Interviewer: The target is a leucine-rich repeat domain-containing protein from Nostocales: MTEAELLQVIEKAARDGVTKLDLRFNQLSSLPAEIGQLTNLKILRLRGNPLPIPPEILDRPKPGDVKKILNFYFLLQ

The starting nanobody, numbered sequentially like the target, is: QVQLQESGGGLVQAGESLRLSCAASGGTVSNYVMGWFRQAPGKEREFVASIFAGDGDTYAMDFVKGRFTISRDNSKNTLYLQMNSLKPEDTAVYYCAAVGEISTRGRIRWKTYWGQGTQVTVSS

A model of the two together, with the target as the first chain:
Amino acid sequence: MTEAELLQVIEKAARDGVTKLDLRFNQLSSLPAEIGQLTNLKILRLRGNPLPIPPEILDRPKPGDVKKILNFYFLLQ
Amino acid sequence: QVQLQESGGGLVQAGESLRLSCAASGGTVSNYVMGWFRQAPGKEREFVASIFAGDGDTYAMDFVKGRFTISRDNSKNTLYLQMNSLKPEDTAVYYCAAVGEISTRGRIRWKTYWGQGTQVTVSS
Repeated sequence: MTEAELLQVIEKAARDGVTKLDLRFNQLSSLPAEIGQLTNLKILRLRGNPLPIPPEILDRPKPGDVKKILNFYFLLQ
Repeated sequence: QVQLQESGGGLVQAGESLRLSCAASGGTVSNYVMGWFRQAPGKEREFVASIFAGDGDTYAMDFVKGRFTISRDNSKNTLYLQMNSLKPEDTAVYYCAAVGEISTRGRIRWKTYWGQGTQVTVSS
């Protein structure tokens, strides 16, 4: 998935008010700041992407873990 | 807005211990993902350890695992880094950081707050 494609997915997810977003196995090396448009998101699945996040943090599909994952990711940026 | 002030750095000999403190104001430490970073002369700043908002779960890089412990005291609104078995390679300026969410016009944005740093020097 390209950055442009990811931005389109995020924009649609924001319009639809989605609570779950599955981005597993998309060859993502970064997350765009636009992910912050997903204010209703409860579950974010990122397994199988070359993100700069430890696997034990990245593979947390629990409610509430979206905030933990994203805040940790942006701490490192 | 959150303000962070590090203290507790100094000169020590290899094998000794230090505890760094990061006093926070303008925000509650348990509401932020907080971390310690360090920068040695001529090197890029590197992540050391973090403590998560809420539950206080922690993560530390392998190069300090078993030697450094991050913690917080919510009653004192302070983050700590306990550094044991110090090595000359640990010589650096240590920075406290906090990241929080800011809601602007219904969007989440991330804001990172930095302290000014405290020098740790570990001699032979």

Designer: Every structure and outcome here comes from computational prediction, with nothing measured in an assay.

Interviewer: Val33, in the nanobody's CDR1, rests against target Asn71. Does V33F help or hurt?

Designer: Neither, by the prediction, so the starting design remains the current lead. Phe33 keeps that contact and reaches target Phe72 and Leu75, but binder Ser50 loses target Phe72 and binder Tyr59 loses target Ile57. The gains and losses may cancel.

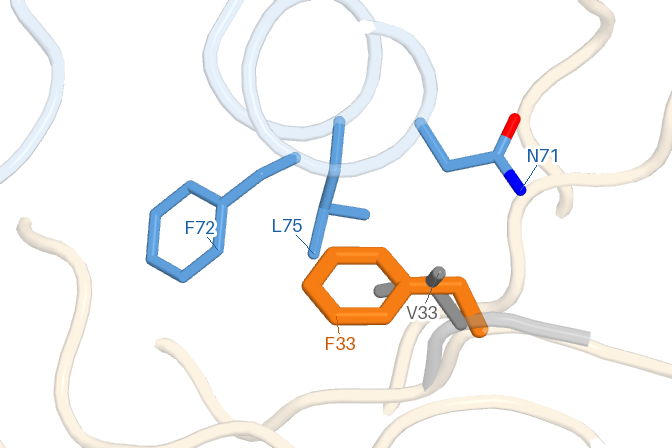
V33F is shown with the old side chain in gray, the new one in orange, and target Asn71, Phe72 and Leu75 in blue. The close-ups each come from a single predicted structure, whose polar contacts are dashed; the discussion ignores those that don't recur across predictions.

Interviewer: Asp57 in CDR2 forms salt bridges with target Arg60 and Lys68, while Val99 in CDR3 touches target Asn71 and Leu75. Is binding preserved with D57Q and V99D together?

Designer: No, predicted binding is greatly reduced, and the mutant has no reliable placement on the target. Removing a paired charge and putting a carboxylate beside a leucine could each be costly, but their effects can't be separated.

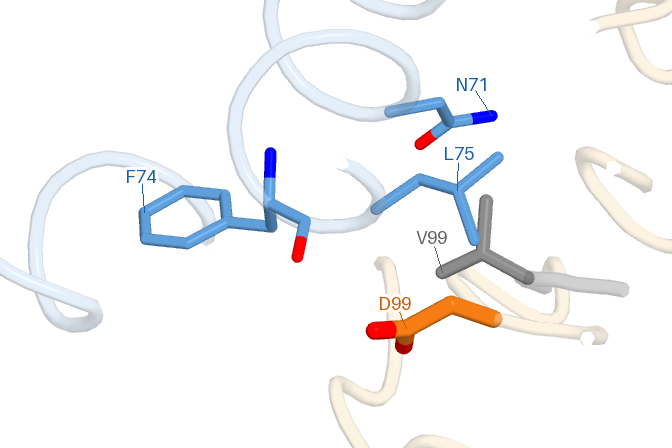
V99D is shown with target Asn71, Phe74 and Leu75.

Interviewer: How would you describe the impact of D57E alone, on that same aspartate facing target Arg60 and Lys68?

Designer: Positive, according to the prediction, and this mutant becomes the current lead. Glu57 makes the same salt bridges. Its extra methylene may let the negative charge meet those partners at a more comfortable distance or angle.

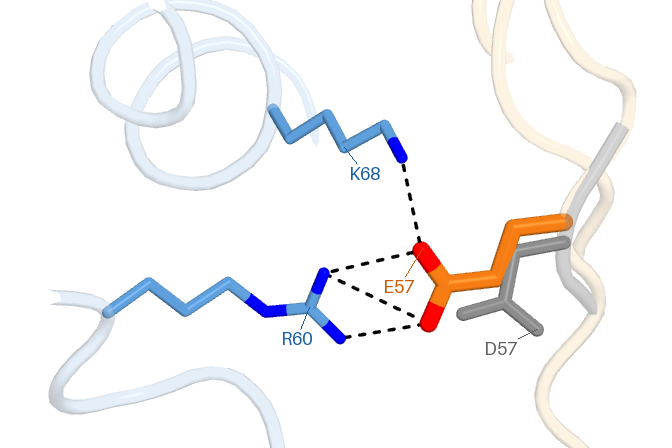
D57E is shown with target Arg60 and Lys68.

Interviewer: Gly35 in CDR1 grazes target Leu75, and Arg107 in CDR3 lies against target Gln37. Does binding rise after G35L with R107T?

Designer: No, it is predicted to fall steeply, and no convincing complex emerges. Leucine may not fit where glycine sits, though losing the arginine could also matter.

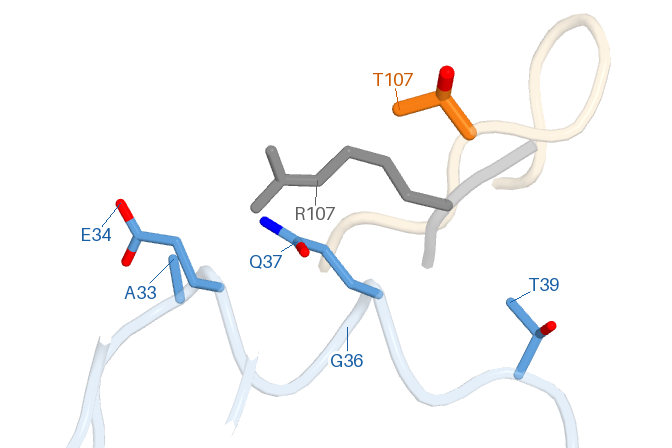
R107T, with the mutant laid onto the earlier design's pose, is shown near target Gly36, Gln37 and Thr39.

Interviewer: In CDR3, Glu101 pairs with target Lys67 and hydrogen-bonds to target Asn71. Binder Trp110 covers target Ile35, Gly36, Leu70, Asn71 and Phe74, also hydrogen-bonding to Asn71. Does E101V with W110Y help or hurt?

Designer: It hurts predicted binding badly. Tyr110 keeps the tryptophan's partners and adds a backbone hydrogen bond to target Ala33, but Val101 has no stable contact. Although hydrogen bonds appear elsewhere, binder Ile108 loses target Thr39 and its backbone bond to target Gly36. The missing charge, a shifted loop or both could be responsible.

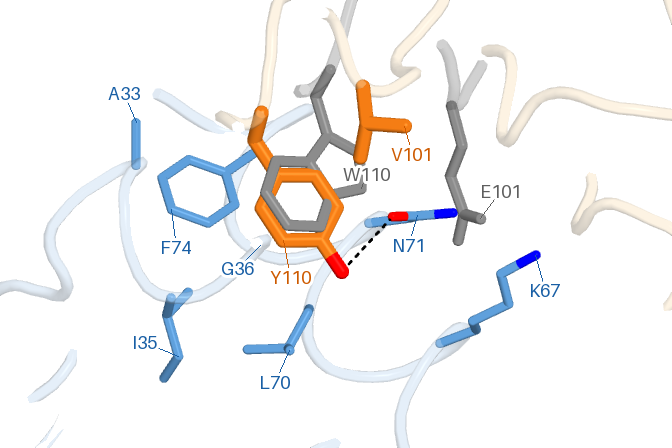
W110Y and E101V are shown with target Ile35, Gly36, Lys67, Leu70, Asn71 and Phe74.

Interviewer: Tyr59 in CDR2 lies across target Pro54, Glu56 and Phe72, and Thr112 in CDR3 just brushes target Phe74. Is binding preserved with Y59R and T112P?

Designer: No, it's sharply reduced in the prediction, with no trustworthy bound arrangement. Arginine may replace the aromatic packing poorly, and proline may distort the end of CDR3.

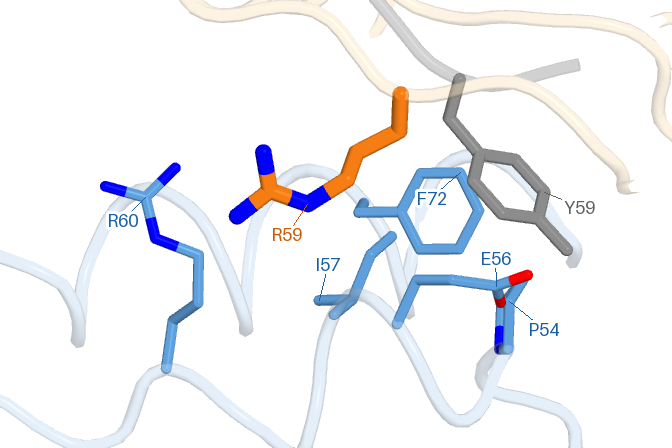
Y59R is shown with target Pro54, Glu56, Ile57, Arg60 and Phe72.

Interviewer: Phe52 in CDR2 nestles against target Ile57, Lys68 and Phe72. How would you describe the impact of F52V?

Designer: Strongly negative, as modelled. Val52 reaches only Lys68. Binder Glu57 also loses its salt bridge to that lysine, and binder Tyr59 loses target Phe72. The ring probably both fills a hydrophobic space and supports its CDR2 neighbours.

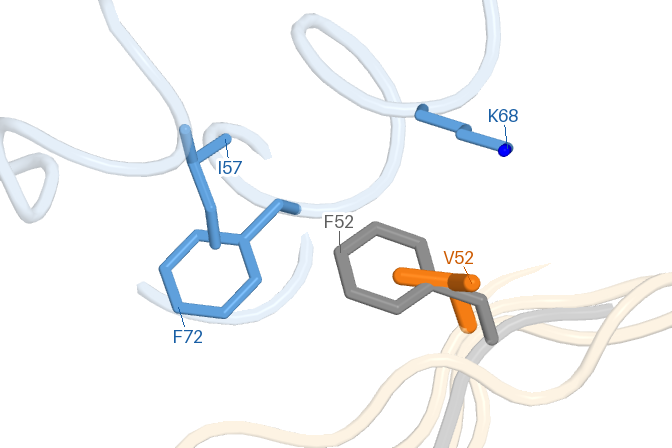
F52V is shown with target Ile57, Lys68 and Phe72.

Interviewer: Back at binder Val33, which touches target Asn71, does binding rise after V33M?

Designer: Yes, predicted binding rises, and V33M joins D57E in the current lead. Met33 contacts target Asn71, Phe72 and Leu75, while binder Ser50 loses Phe72. Phenylalanine reaches the same residues without benefit, so methionine's flexibility may let it fit with less disturbance nearby.

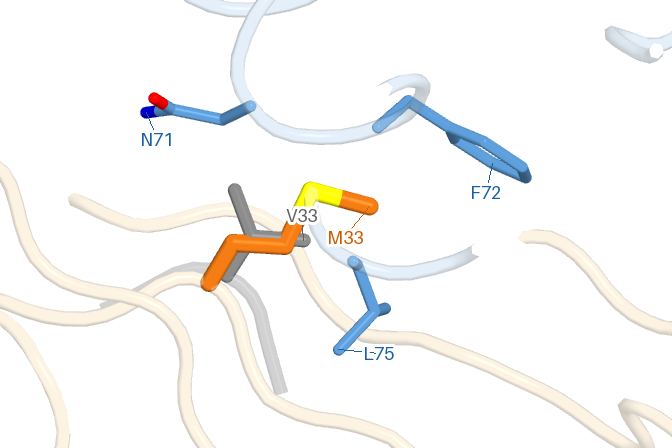
V33M is shown with target Asn71, Phe72 and Leu75.

Interviewer: Binder Glu101 lies against target Lys67 and Asn71, with a salt bridge to the former and a hydrogen bond to the latter. Does E101D help or hurt?

Designer: Neither, computationally, so the current lead keeps glutamate. The shorter Asp101 retains only the salt bridge, suggesting that the charge matters more here than the other contacts.

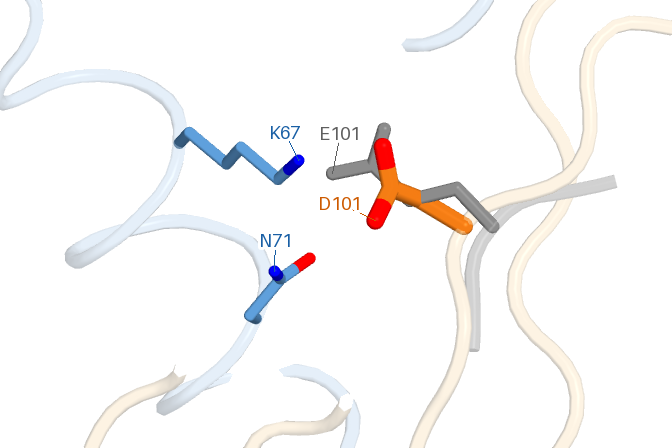
E101D is shown with target Lys67 and Asn71.

Interviewer: In CDR3, Gly106 skims target Thr39 and Arg107 leans on target Gln37. Is binding preserved with G106K and R107F?

Designer: Yes, it's predicted to be essentially preserved, though neither substitution is kept. Both new residues only graze target Gly36, Gln37 and Thr39. Binder Val99 and Glu101 give up some packing at little apparent cost. This stretch of the loop seems peripheral.

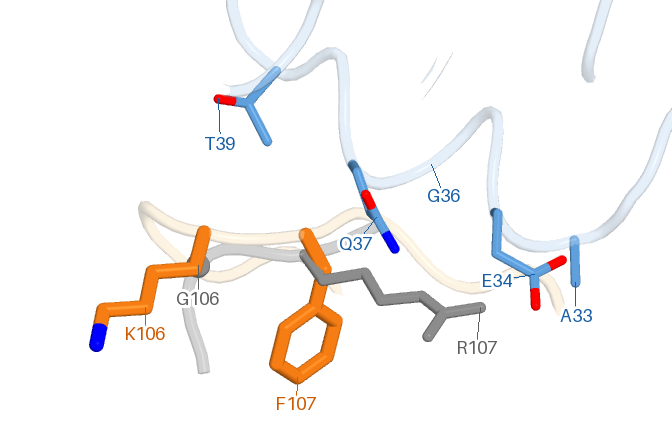
R107F and G106K are shown with target Gly36, Gln37 and Thr39.

Interviewer: How would you describe the impact of G106S alone, on that glycine near target Thr39?

Designer: Negligible in the prediction, so the current lead stands. Ser106 scarcely meets target Gly36, Gln37 and Thr39, while binder Ile108 and Trp110 lose packing against target Thr39 and Asn71, respectively. A side chain here probably has little to grip.

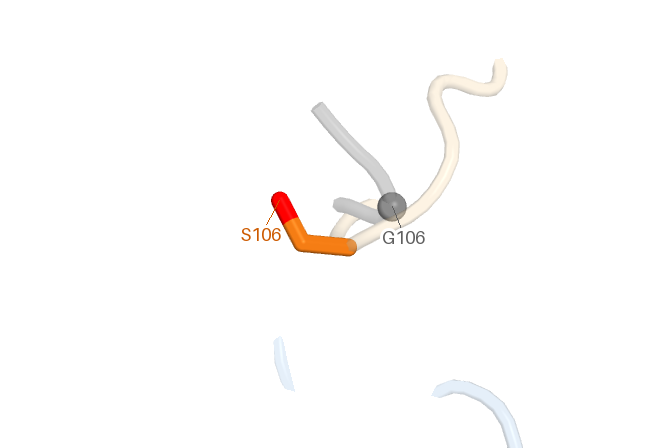
G106S is shown with no target residue close enough to be drawn.

Interviewer: Binder Trp110 spans target Ile35, Gly36, Leu70, Asn71 and Phe74, with its hydrogen bond to Asn71. Does binding rise after W110F?

Designer: No, computed binding falls. Phe110 loses Ile35 and Asn71, hydrogen bond included. The hydrogen bonds from binder Glu101 to target Asn71 and from binder Ile108 to target Gly36 also go. A smaller ring with no hydrogen-bond donor probably anchors the loop less well.

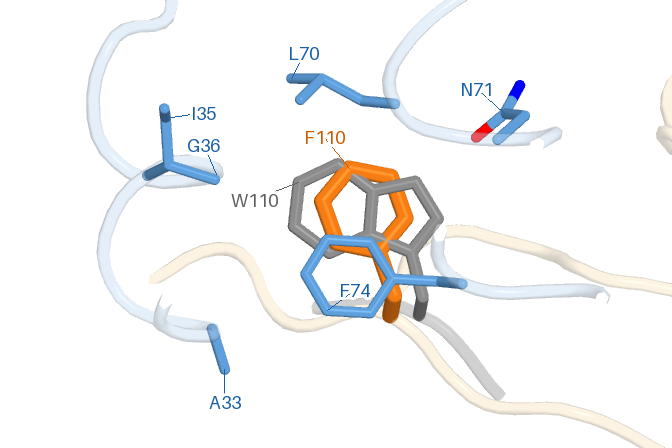
W110F is shown with target Ile35, Gly36, Leu70, Asn71 and Phe74.

Interviewer: In the current lead, Val99 touches target Asn71, Phe74 and Leu75. Does V99T help or hurt?

Designer: Neither, as predicted binding goes, and it isn't carried forward. Thr99 loses Asn71 but holds Phe74 and Leu75. Its valine-like shape probably preserves enough packing for the hydroxyl to be tolerated.

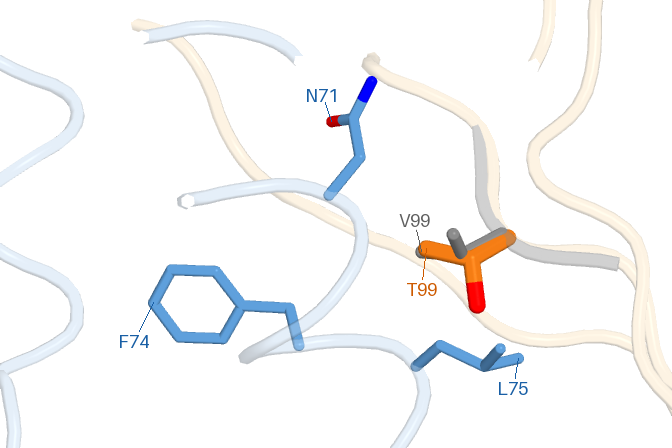
V99T is shown with target Asn71, Phe74 and Leu75.

Interviewer: Binder Tyr59 now contacts target Pro54, Glu56, Ile57 and Phe72. Is binding preserved in the Y59E mutant?

Designer: No, it's expected to be reduced. Glu59 still touches target Ile57 and Phe72, but loses Pro54 and brings a negative charge close to target Glu56. Repulsion and the missing ring likely both contribute.

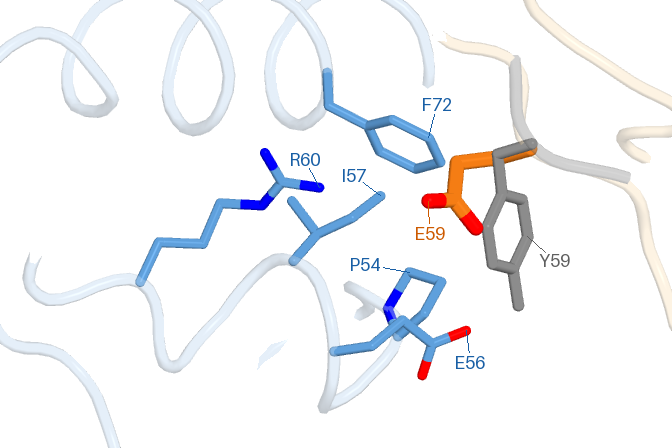
Y59E is shown with target Pro54, Glu56, Ile57, Arg60 and Phe72.

Interviewer: In CDR1, Met33 sits against target Asn71, Phe72 and Leu75, while its neighbour Met34 hardly reaches that leucine. How would you describe the impact of M33L with M34W?

Designer: Very negative, by the prediction. Leu33 keeps the same partners, and Trp34 makes no consistent target contact. Yet binder Phe52 loses target Ile57 and Phe72, and binder Val99 loses target Phe74. Position 34 usually faces a nanobody's core, where tryptophan could displace the loops, but neither substitution is isolated.

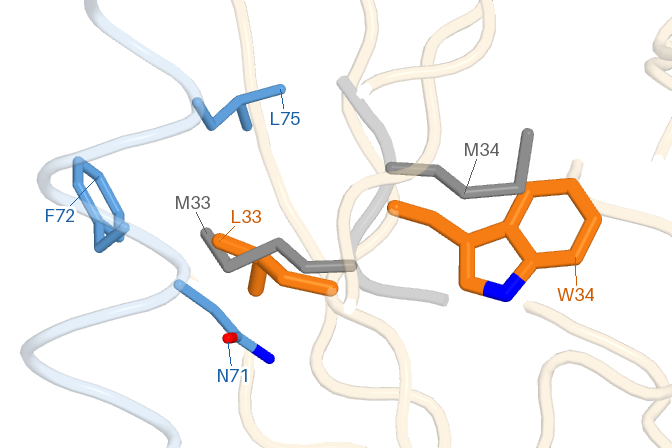
M33L and M34W are shown with target Asn71, Phe72 and Leu75.

Interviewer: Binder Gly35 makes only glancing contact with target Leu75. Does binding rise after G35Y?

Designer: No, modelled binding falls a long way. Tyr35 hydrogen-bonds to the backbone of target Asn71 and Phe72 and presses against Phe72 and Leu75, and binder Thr112 also engages that leucine. However, binder Met33, Phe47 and Phe52 lose target Leu75, Leu76 and Phe72, respectively. The bulky ring seems to win its contacts by prying apart more valuable ones.

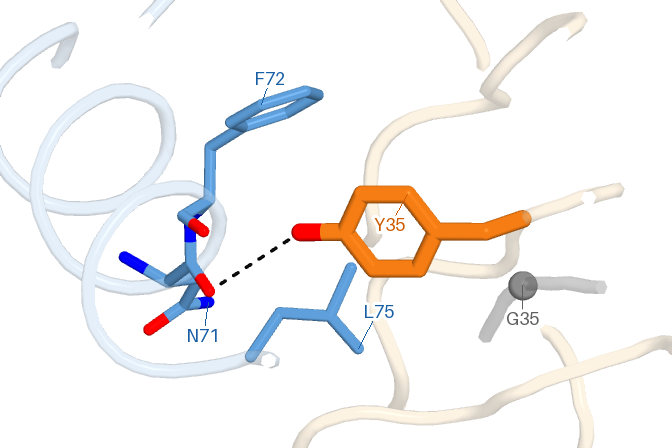
G35Y is shown with target Asn71, Phe72 and Leu75.

Interviewer: In CDR3, Val99 meets target Asn71, Phe74 and Leu75, whereas its neighbour Gly100 has no lasting target contact. Does V99L with G100H help or hurt?

Designer: It helps predicted binding, and both substitutions enter the current lead. Leu99 has the same partners, and His100 still makes no stable contact. Binder Phe37 and Trp110 lose packing against target Leu76 and Asn71, respectively. The contacts don't explain the gain: leucine may fill the space better, or histidine may steady the loop.

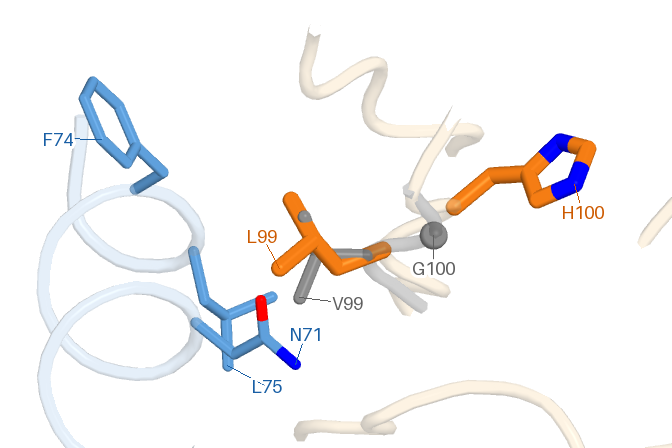
V99L and G100H are shown with target Asn71, Phe74 and Leu75.

Interviewer: With binder Leu99 against target Asn71, Phe74 and Leu75, is binding preserved in the L99F mutant?

Designer: No, it's reduced in the prediction. Phe99 touches the same residues, while binder Trp110 regains packing against target Asn71 and loses target Ile35. The rigid ring may be too large, nudging the tryptophan aside.

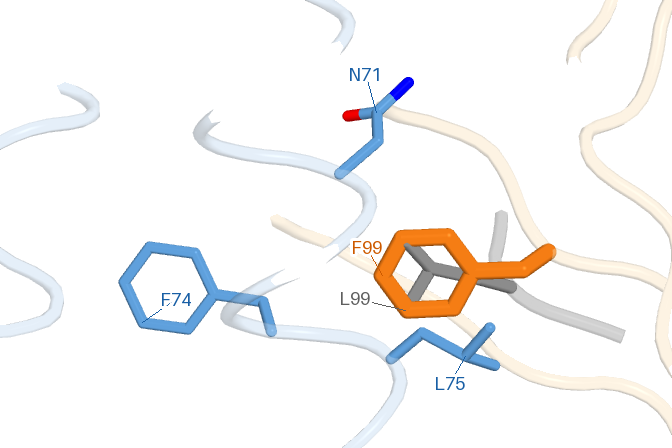
L99F is shown with target Asn71, Phe74 and Leu75.

Interviewer: Binder Glu57 pairs with target Arg60 and Lys68, and binder Leu99 covers target Asn71, Phe74 and Leu75. How would you describe the impact of E57Y with L99D?

Designer: Severely negative, as computed. Tyr57 touches target Ile57 but forms no salt bridge. Asp99 keeps only target Leu75, hydrogen-bonding to its backbone, and binder Arg107 loses a hydrogen bond to target Ala33. As with D57Q and V99D, the likely costs are lost charge pairing and an acid on a hydrophobic patch, in unknown proportions.

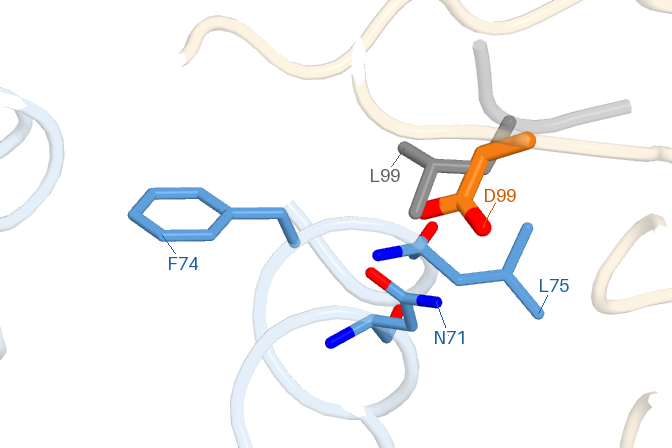
L99D is shown with target Asn71, Phe74 and Leu75.

Interviewer: Which design comes out best overall?

Designer: The one carrying V33M, D57E, V99L and G100H. It is predicted to bind far better than the start, with a confidently modelled interface.

Its sequence is: QVQLQESGGGLVQAGESLRLSCAASGGTVSNYMMGWFRQAPGKEREFVASIFAGDGETYAMDFVKGRFTISRDNSKNTLYLQMNSLKPEDTAVYYCAALHEISTRGRIRWKTYWGQGTQVTVSS

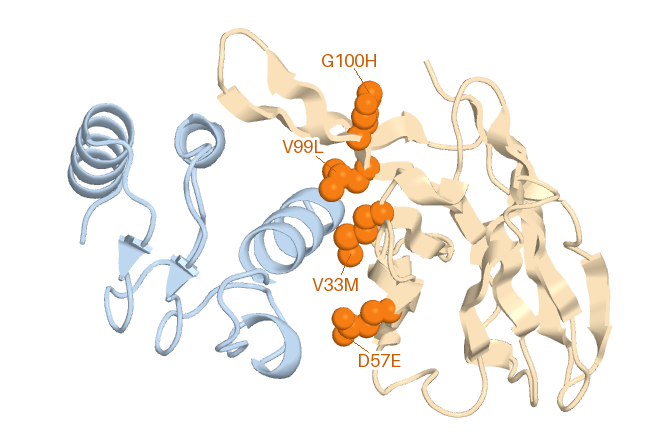
The whole final complex is shown with the target in pale blue, the binder in pale orange and the side chains that differ from the start as orange spheres.

Interviewer: What does this target want from a binder?

Designer: The predictions favor well-fitted hydrophobic side chains along the target helix bearing Asn71, Phe72, Phe74 and Leu75. On the binder, that means flexible methionine at 33 and a medium-sized, uncharged residue at 99, with leucine doing best alongside His100. They favor keeping the large aromatics Phe52, Tyr59 and Trp110. Framework Phe37 and Phe47 also touch this helix, though no mutant tests them.

Around that patch, the predictions favor acids facing the target's basic residues: glutamate at binder position 57 for target Arg60 and Lys68, accompanied by the unvaried binder Asp55, and either acid at 101 for target Lys67. Binder positions 106 and 107 look more permissive.

They disfavor shrinking binder Phe52 or Trp110, placing an acid at 59 beside target Glu56, and putting bulk at binder Gly35 or phenylalanine at 99. Aspartate at 99, tryptophan at 34 and proline at 112 are suspect too, although each appears only alongside another substitution. Above all, they favor added contacts that leave the central aromatic packing and salt bridges intact.